# Fitting a nanobody to a NifU family protein

The target is a bacterial SUF system NifU family Fe-S cluster assembly protein: MSDELYRATILEYNREPRNFRTLENATHVAHGLNPLCGDDYHVYLRVEDGVVQEASFDGHGCAISKASASMMTLELKGKTIAEAKALFARFHGMLTEKADLSDDLGRLNVFSGVWKYPERVKCASLAWHAMDSALQGKETASTE

The starting binder is a nanobody (VHH) of 112 residues: EVQLVESGGGLVQAGGSLRLSCVASGIDVSDSFLAWYRQPPGNERDWVATIDPNGTYYADSVKGRFTVSRDNAKNTLYLQMNSLEPEDTATYYCWDELDFIWGQGTLVTVSS

Backbone model:
Amino acid sequence: MSDELYRATILEYNREPRNFRTLENATHVAHGLNPLCGDDYHVYLRVEDGVVQEASFDGHGCAISKASASMMTLELKGKTIAEAKALFARFHGMLTEKADLSDDLGRLNVFSGVWKYPERVKCASLAWHAMDSALQGKETASTE
Amino acid sequence: EVQLVESGGGLVQAGGSLRLSCVASGIDVSDSFLAWYRQPPGNERDWVATIDPNGTYYADSVKGRFTVSRDNAKNTLYLQMNSLEPEDTATYYCWDELDFIWGQGTLVTVSS
């Protein structure tokens, strides 16, 4: 049942990626690489007064990473830097350990089974690591 | 059950061409996220090419020489490999991203 929703979500965001474009007025940019899967994304943020006004990404990669990146860009809009980092910490926690579903994660809960598969964790988290690096002023992120 | 079966590997001289096939069952190639990987002897698996709804993508080492495509009627993914080099010697695998399923591989040997 959760596998069916997971698959449908991955398909949706690969057929219609969200914010899948460059962002000319980006204030923060980082490059995300996952050598195991050939994932190669840039994440773009426009941050004004400590709030993420726009988030986008471009590049290529596996279906899981593209879906996660799409959902990330939707979730980041309107969040402060602190809120964005807190959301990433909660999401990453779910990806790496068996956990109960969280209302705070909303649709991101479809990734709750990913902790069983380390390669999926890397794919699912890549764009989020790039987002975190961009906020720190780093140019490149990779999944551990 | 999802199964992927690769074929088309063999011995070829440098500069030659081969076309690999990956026949799928249990999924539709038209609605799947499939990729080609390769594992050179004694080395780790490397990504080669991906086909998804947004297009086709290639590793830098094969760009311009390899082409991924699919035939929906035969439920088959292809990898056309041209201008082969000895460094292309590897076992080539078809990969299903959503089901986390590998094929069993087909060996390609490129001799000088």

Residues are numbered sequentially along each chain, not by an antibody scheme. On the target, the site includes a helical stretch carrying R7, I10, L11, N14 and R15, and a loop from H60 to C62 that leads into helical A63, I64 and K66. It also takes in C37, G38, Y117 and R120.

At the start, binder D31, D52 and D99 form salt bridges with target R15, K66 and R7, respectively. Binder F33 and L98 lie against the helix around target L11, while binder E97 meets target C62 and A63.

Every structure and every shift in binding described here is a computational prediction, with no measurement to confirm it. Each variant is built on the current lead, meaning the best design so far.

## Around target A63 and K66

Would E97D+L98Y outcompete the starting design for the target? No, it is predicted to lose. In CDR3, E97 hydrogen-bonds to the backbone of target A63, and L98 rests against target I10 and L11. Aspartate may be too short to reach that backbone, and tyrosine may crowd the helix. The variant cannot be placed reliably on the target, so both ideas remain guesses.

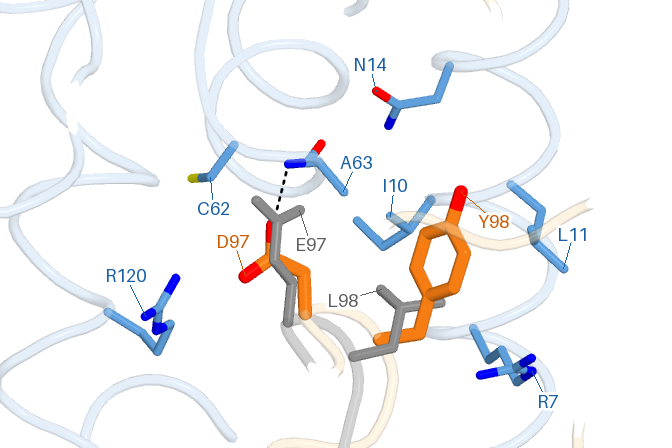
E97D+L98Y near target I10, L11, C62 and A63, with old side chains in gray, new ones in orange and target residues in blue. Here and below, any dashes link polar atoms that lie close in one sampled model; the discussion ignores those that don't recur across predictions.

Does F33Y gain or lose affinity? Neither, as predicted affinity stays about the same. In CDR1, tyrosine covers target L11, N14 and A63 just as phenylalanine does, which suggests room for the added hydroxyl. Binder N54 loses its hydrogen bond to target K66 at no evident cost, and the starting design remains the current lead.

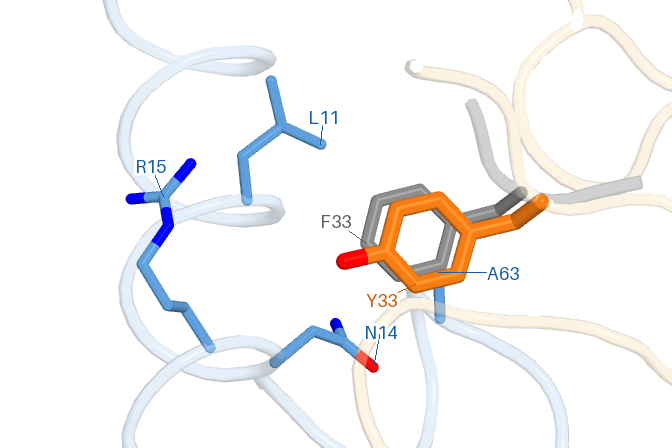
F33Y beside target L11, N14, R15 and A63.

Does F33R+D52G leave binding intact? No, predicted binding is badly impaired. A flexible, charged side chain replaces the ring that sits on target L11, N14 and A63, while glycine removes the CDR2 acid that pairs with target K66. No dependable complex emerges, and either loss could be responsible.

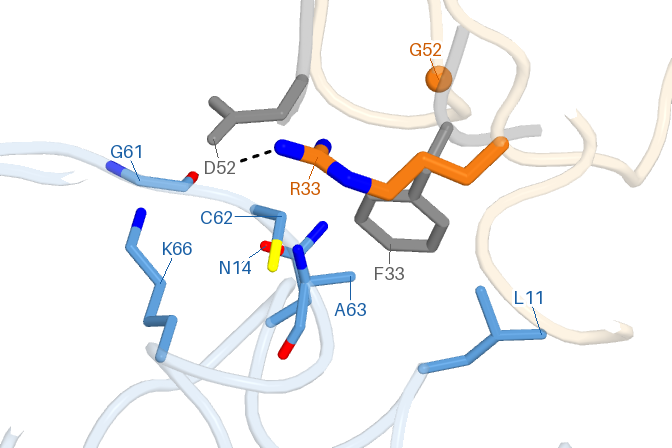
F33R+D52G with target L11, N14, A63 and K66.

How should D52K+Y57R rank against the current lead? Below it, by prediction. Binder D52 pairs with target K66, and binder Y57 leans on target H60. The variant's placement is uncertain, but lysine at 52 would plausibly repel K66, and arginine at 57 gives up an aromatic ring while adding more positive charge.

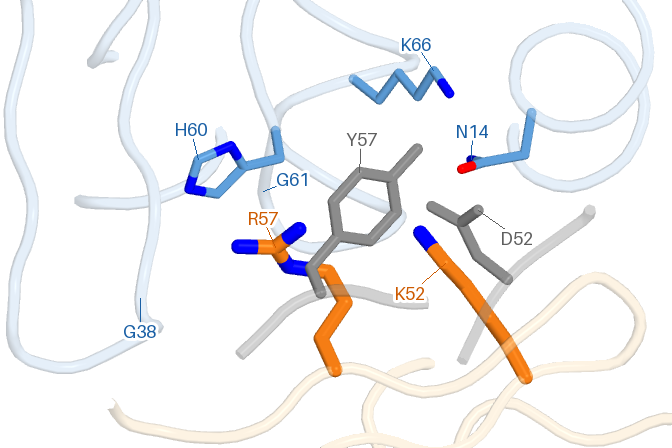
D52K+Y57R near target G38, H60, G61 and K66.

## The R15 helix and the Y117 patch

Would D31S+P53A beat the current lead? Probably not, since they look evenly matched in the prediction. Serine gives up the salt bridge from binder D31 to target R15 and only grazes target L11 and R15. Alanine at 53 settles against R15, which proline hardly reaches. The bridge may matter little, or the two effects may cancel, and neither change is kept.

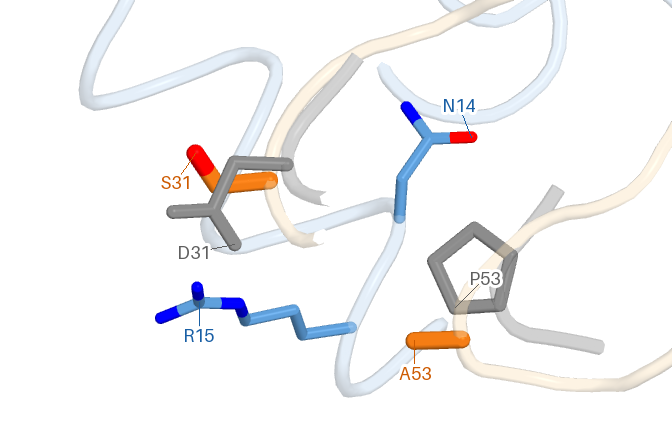
D31S+P53A beside target N14 and R15.

Does P53F raise or lower affinity? It raises predicted affinity. Where proline only brushes target R15, phenylalanine spreads across target L11, N14 and R15. A broad ring can cover both a leucine and the carbon portions of polar side chains, which likely explains the gain. Binder F33 also picks up target I10, and binder L98 picks up target R7. P53F joins the current lead.

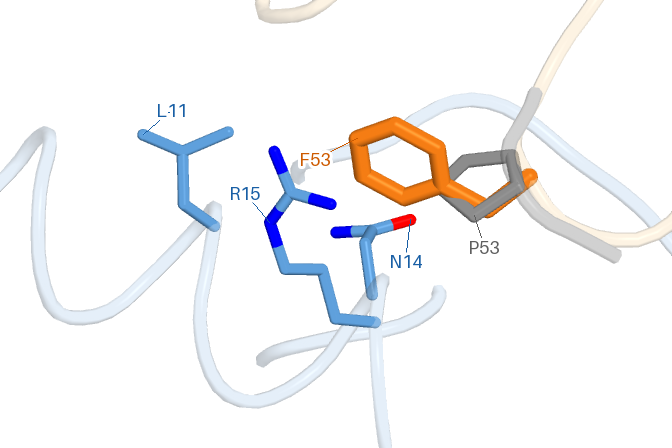
P53F against target L11, N14 and R15.

Does binding survive D52E+F100M? Yes, and it is predicted to improve. The longer acid at 52 keeps the salt bridge to target K66. Methionine at 100 keeps the contacts that phenylalanine makes with target Y117 and R120, and also reaches target E119. Its flexible chain may follow this surface better, or glutamate may meet the lysine more comfortably. The effects cannot be separated, and both changes are carried forward.

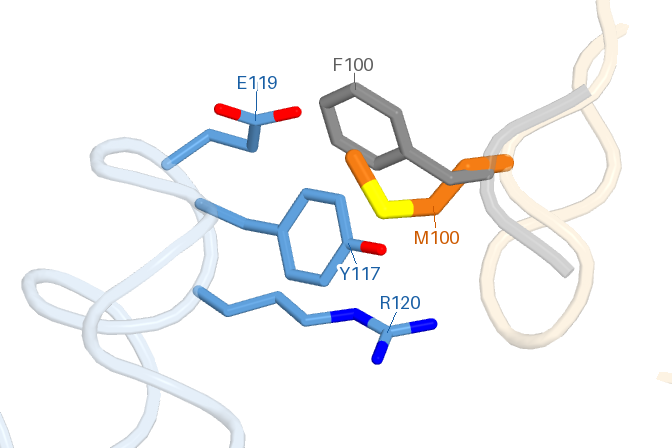
F100M with target Y117, E119 and R120.

## The G61 to I64 backbone and the helix around L11

Where does F53N+E97R rank against the current lead? Far below it in predicted binding. Asparagine at 53 makes no lasting contact in place of the ring on target L11, N14 and R15. In the current lead, binder E97 hydrogen-bonds to the backbone of target A63 and I64, whereas arginine merely rests on target C62.

Backbone NH groups at the start of a helix generally welcome an acid, so arginine is probably a poor match. Binder M100 also loses target Y117. New contacts from binder D31, E52 and W95 to target N14, G61 and C37, respectively, do not make up the difference.

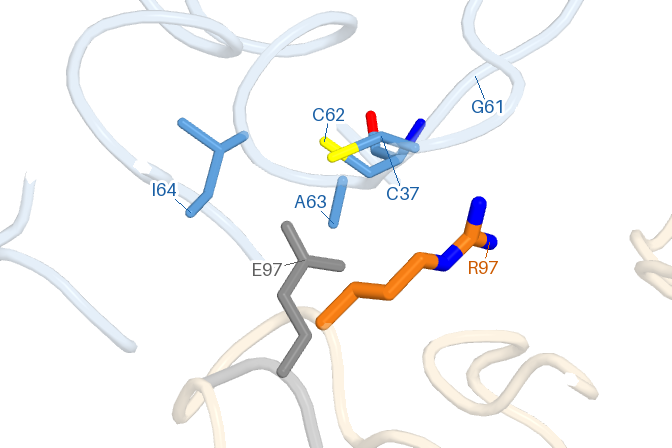
E97R near target C37, C62, A63 and I64.

Could D31N+F33I outcompete the current lead? No, it is expected to lose by a wide margin. Asparagine turns the salt bridge with target R15 into a hydrogen bond. Isoleucine keeps target N14 and A63 but misses L11, and binder E97 loses its hold on target I64. A branched side chain may be unable to span the site as a ring does, though this pair does not isolate that effect.

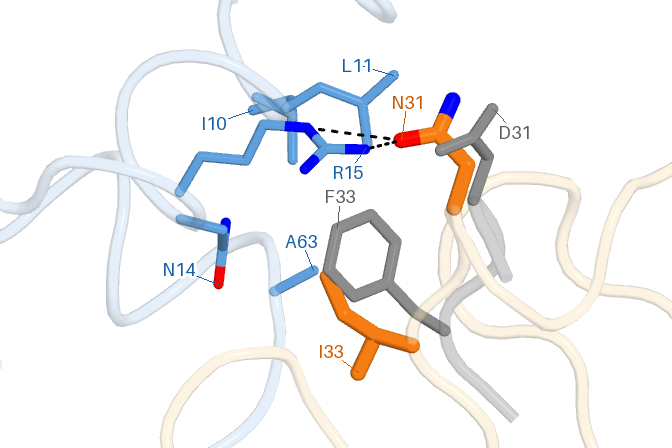
D31N+F33I with target L11, N14, R15 and A63.

Does F33Y+D99G gain affinity or lose it? It loses a great deal of predicted affinity. Binder F33 lies on target L11, N14 and A63, and binder D99 pairs with target R7, but the variant yields no trustworthy structure for comparison. Because F33Y alone is tolerated in the starting design, suspicion falls on glycine, which removes the charge and may loosen CDR3.

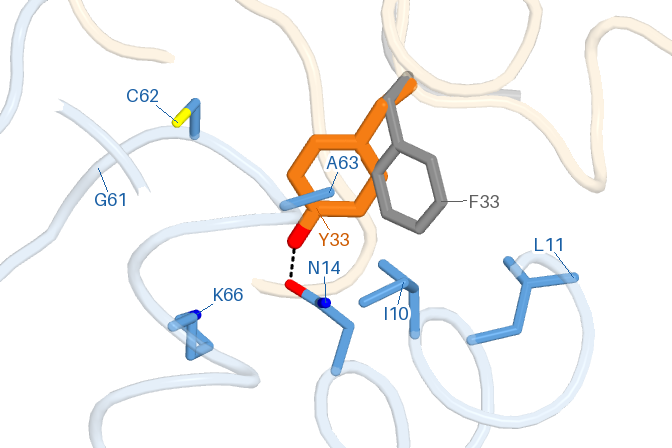
F33Y among target L11, N14, G61, A63 and K66.

Does D31N+F53L preserve binding? Yes, predicted binding is essentially untouched. Asparagine again replaces the salt bridge to target R15 with a hydrogen bond. Leucine holds target N14 and R15 but lets go of L11, and binder L98 stops resting on target R7. A smaller hydrophobic side chain seems adequate at 53, and the charge at 31 looks dispensable. The current lead stays as it is.

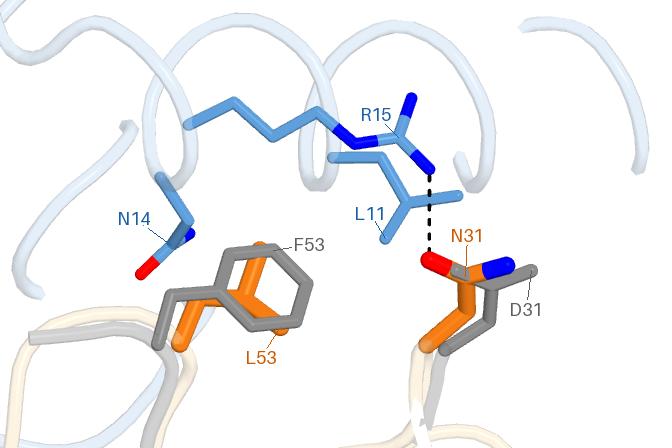
D31N+F53L beside target L11, N14 and R15.

How does D31N+Y57R compare with the current lead? It is predicted to rank far below. Asparagine makes the same trade at target R15 as before. Binder Y57 lies across target G38, H60 and G61 and hydrogen-bonds to the backbone of G61 and C62. Arginine manages only contact with G61 and a bond to the G38 backbone. Since the previous variant tolerates D31N, losing tyrosine's close fit to this loop is the likelier cause.

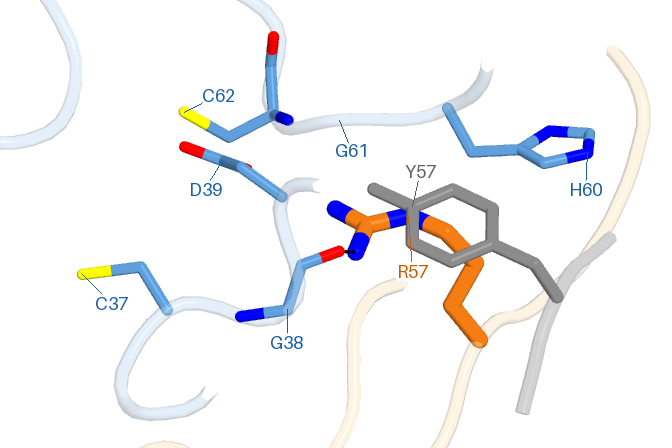
Y57R against target G38, H60, G61 and C62.

## From R7 to F20, and across to K66

Would L98T win out over the current lead? No, it is predicted to bind much more weakly. Leucine rests on target R7 and I10, and its backbone hydrogen-bonds to target R120. Threonine touches target R7 and L11 but loses both I10 and that bond, while binder F33 comes away from L11. This single change suggests that a short, polar side chain cannot fill the space along the helix.

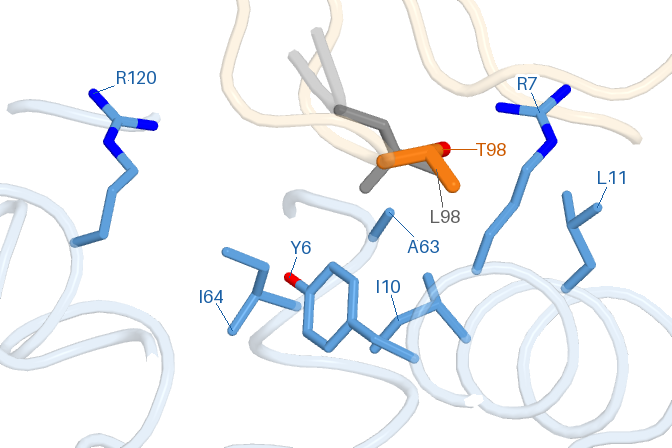
L98T with target R7, I10, L11 and R120.

Is affinity gained or lost with F33Y+D99N? Predicted affinity falls sharply. Tyrosine shifts off target L11, lies on target N14, C62 and A63, and bonds to the G61 backbone. Asparagine at 99 scarcely reaches target R7, where aspartate forms a salt bridge. Both variants that remove this acid fare badly, which points to the bridge, but both also carry F33Y, which may behave differently here than in the starting design.

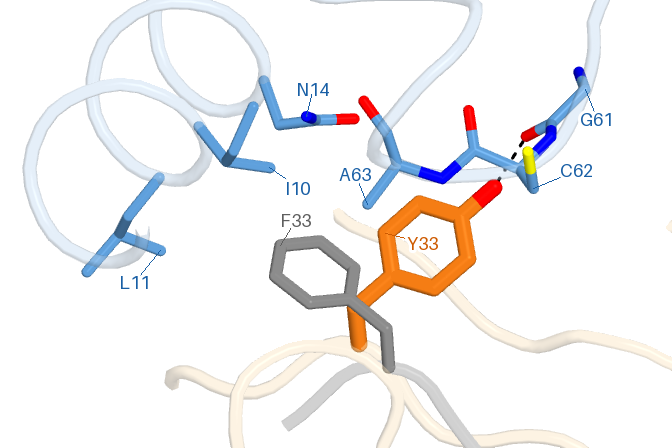
F33Y near target L11, N14, G61, C62 and A63.

Does N54E+E97W leave binding intact? No, modelled binding suffers severely. Binder N54 only skims target N14, P17 and K66, whereas binder E97 bonds to the backbone of target A63 and I64. Tryptophan is bulky and cannot accept those hydrogen bonds, making it the natural suspect. With no reliable placement for the variant, a cost from the new acid at 54 remains possible.

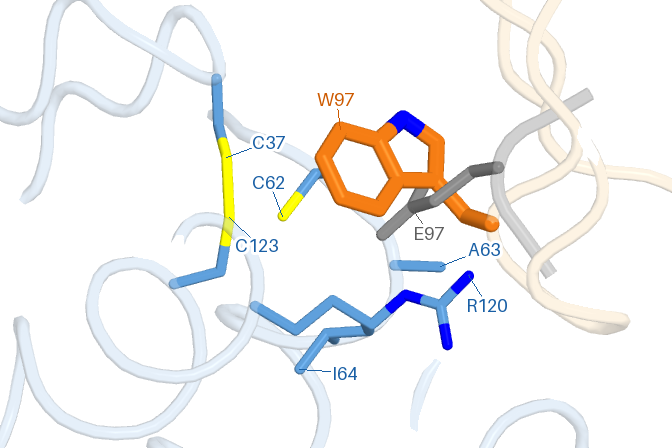
E97W among target C37, C62, A63, I64 and R120.

Where should F53L alone rank? About level with the current lead in predicted binding. Leucine again keeps target N14 and R15 while giving up the ring's contact with L11. Binder L98 exchanges its packing against target R7 for a hydrogen bond from its own backbone. The result matches D31N+F53L, supporting the view that D31N has little effect. Phenylalanine stays at 53.

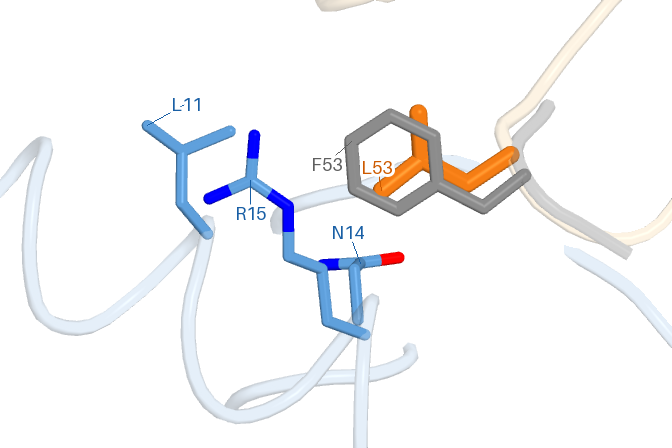
F53L beside target L11, N14 and R15.

Would D31S+N54Q outcompete the current lead? Yes, it is predicted to. Serine surrenders the salt bridge to target R15, leaving only faint contact with L11 and R15. At 54, where asparagine hardly engages, glutamine hydrogen-bonds to target K66 and the backbone of target N14, and lies against target P17 and F20. The backbone of binder L98 also gains a bond to target R7. Glutamine's extra reach is a plausible explanation, although N54Q is not tried alone. Both changes are kept.

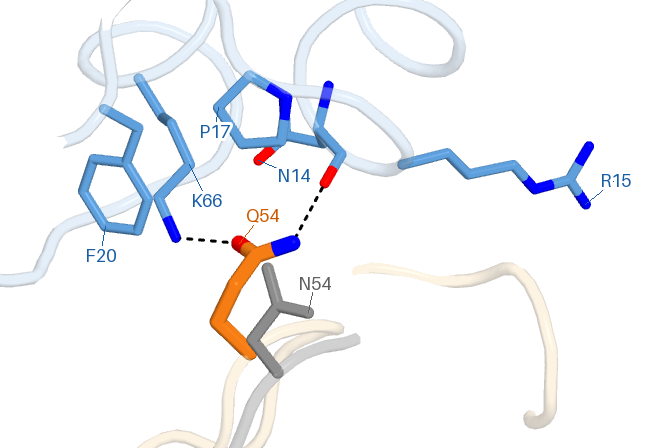
N54Q with target N14, P17, F20 and K66.

## The whole interface

The best design overall carries D31S+D52E+P53F+N54Q+F100M and is predicted to bind far better than the start: EVQLVESGGGLVQAGGSLRLSCVASGIDVSSSFLAWYRQPPGNERDWVATIEFQGTYYADSVKGRFTVSRDNAKNTLYLQMNSLEPEDTATYYCWDELDMIWGQGTLVTVSS

Its interface is modelled with confidence. The framework contributes alongside the CDRs, with binder Y37 bonding to the backbone of target L36 and binder W47 resting on target C37 and G38.

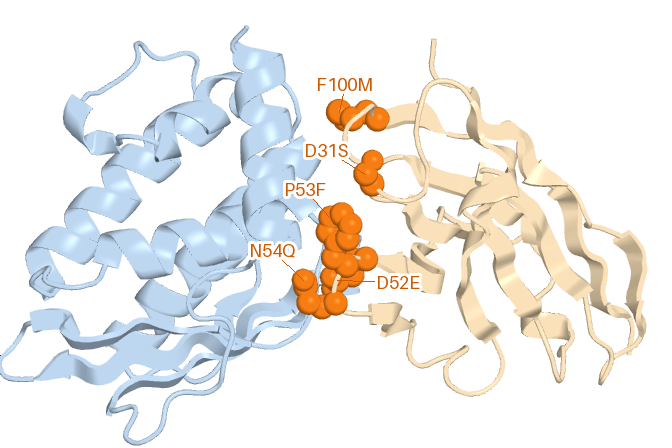
The final complex, with the target in pale blue, the binder in pale orange and side chains that differ from the start as orange spheres.

The predictions favor a binder that covers the target helix from R7 to R15 with hydrophobic side chains: an aromatic ring at 33, phenylalanine or leucine at 53, and leucine at 98. They also favor hydrogen bonds to the target backbone from G61 to I64, supplied by tyrosine at 57 and glutamate at 97.

Acids appear useful at binder 52 and 99, facing target K66 and R7, whereas the acid at 31 seems expendable. Glutamate at 52, glutamine at 54 and methionine at 100 each belong to an improving pair, hinting that long, flexible side chains suit these positions.

The clearest change to avoid is threonine at binder 98. On the less direct evidence of paired changes, the predictions also disfavor positive charge at 33, 52, 57 or 97, losing the ring at 33, removing the acid at 99, and replacing E97, even with the shorter aspartate.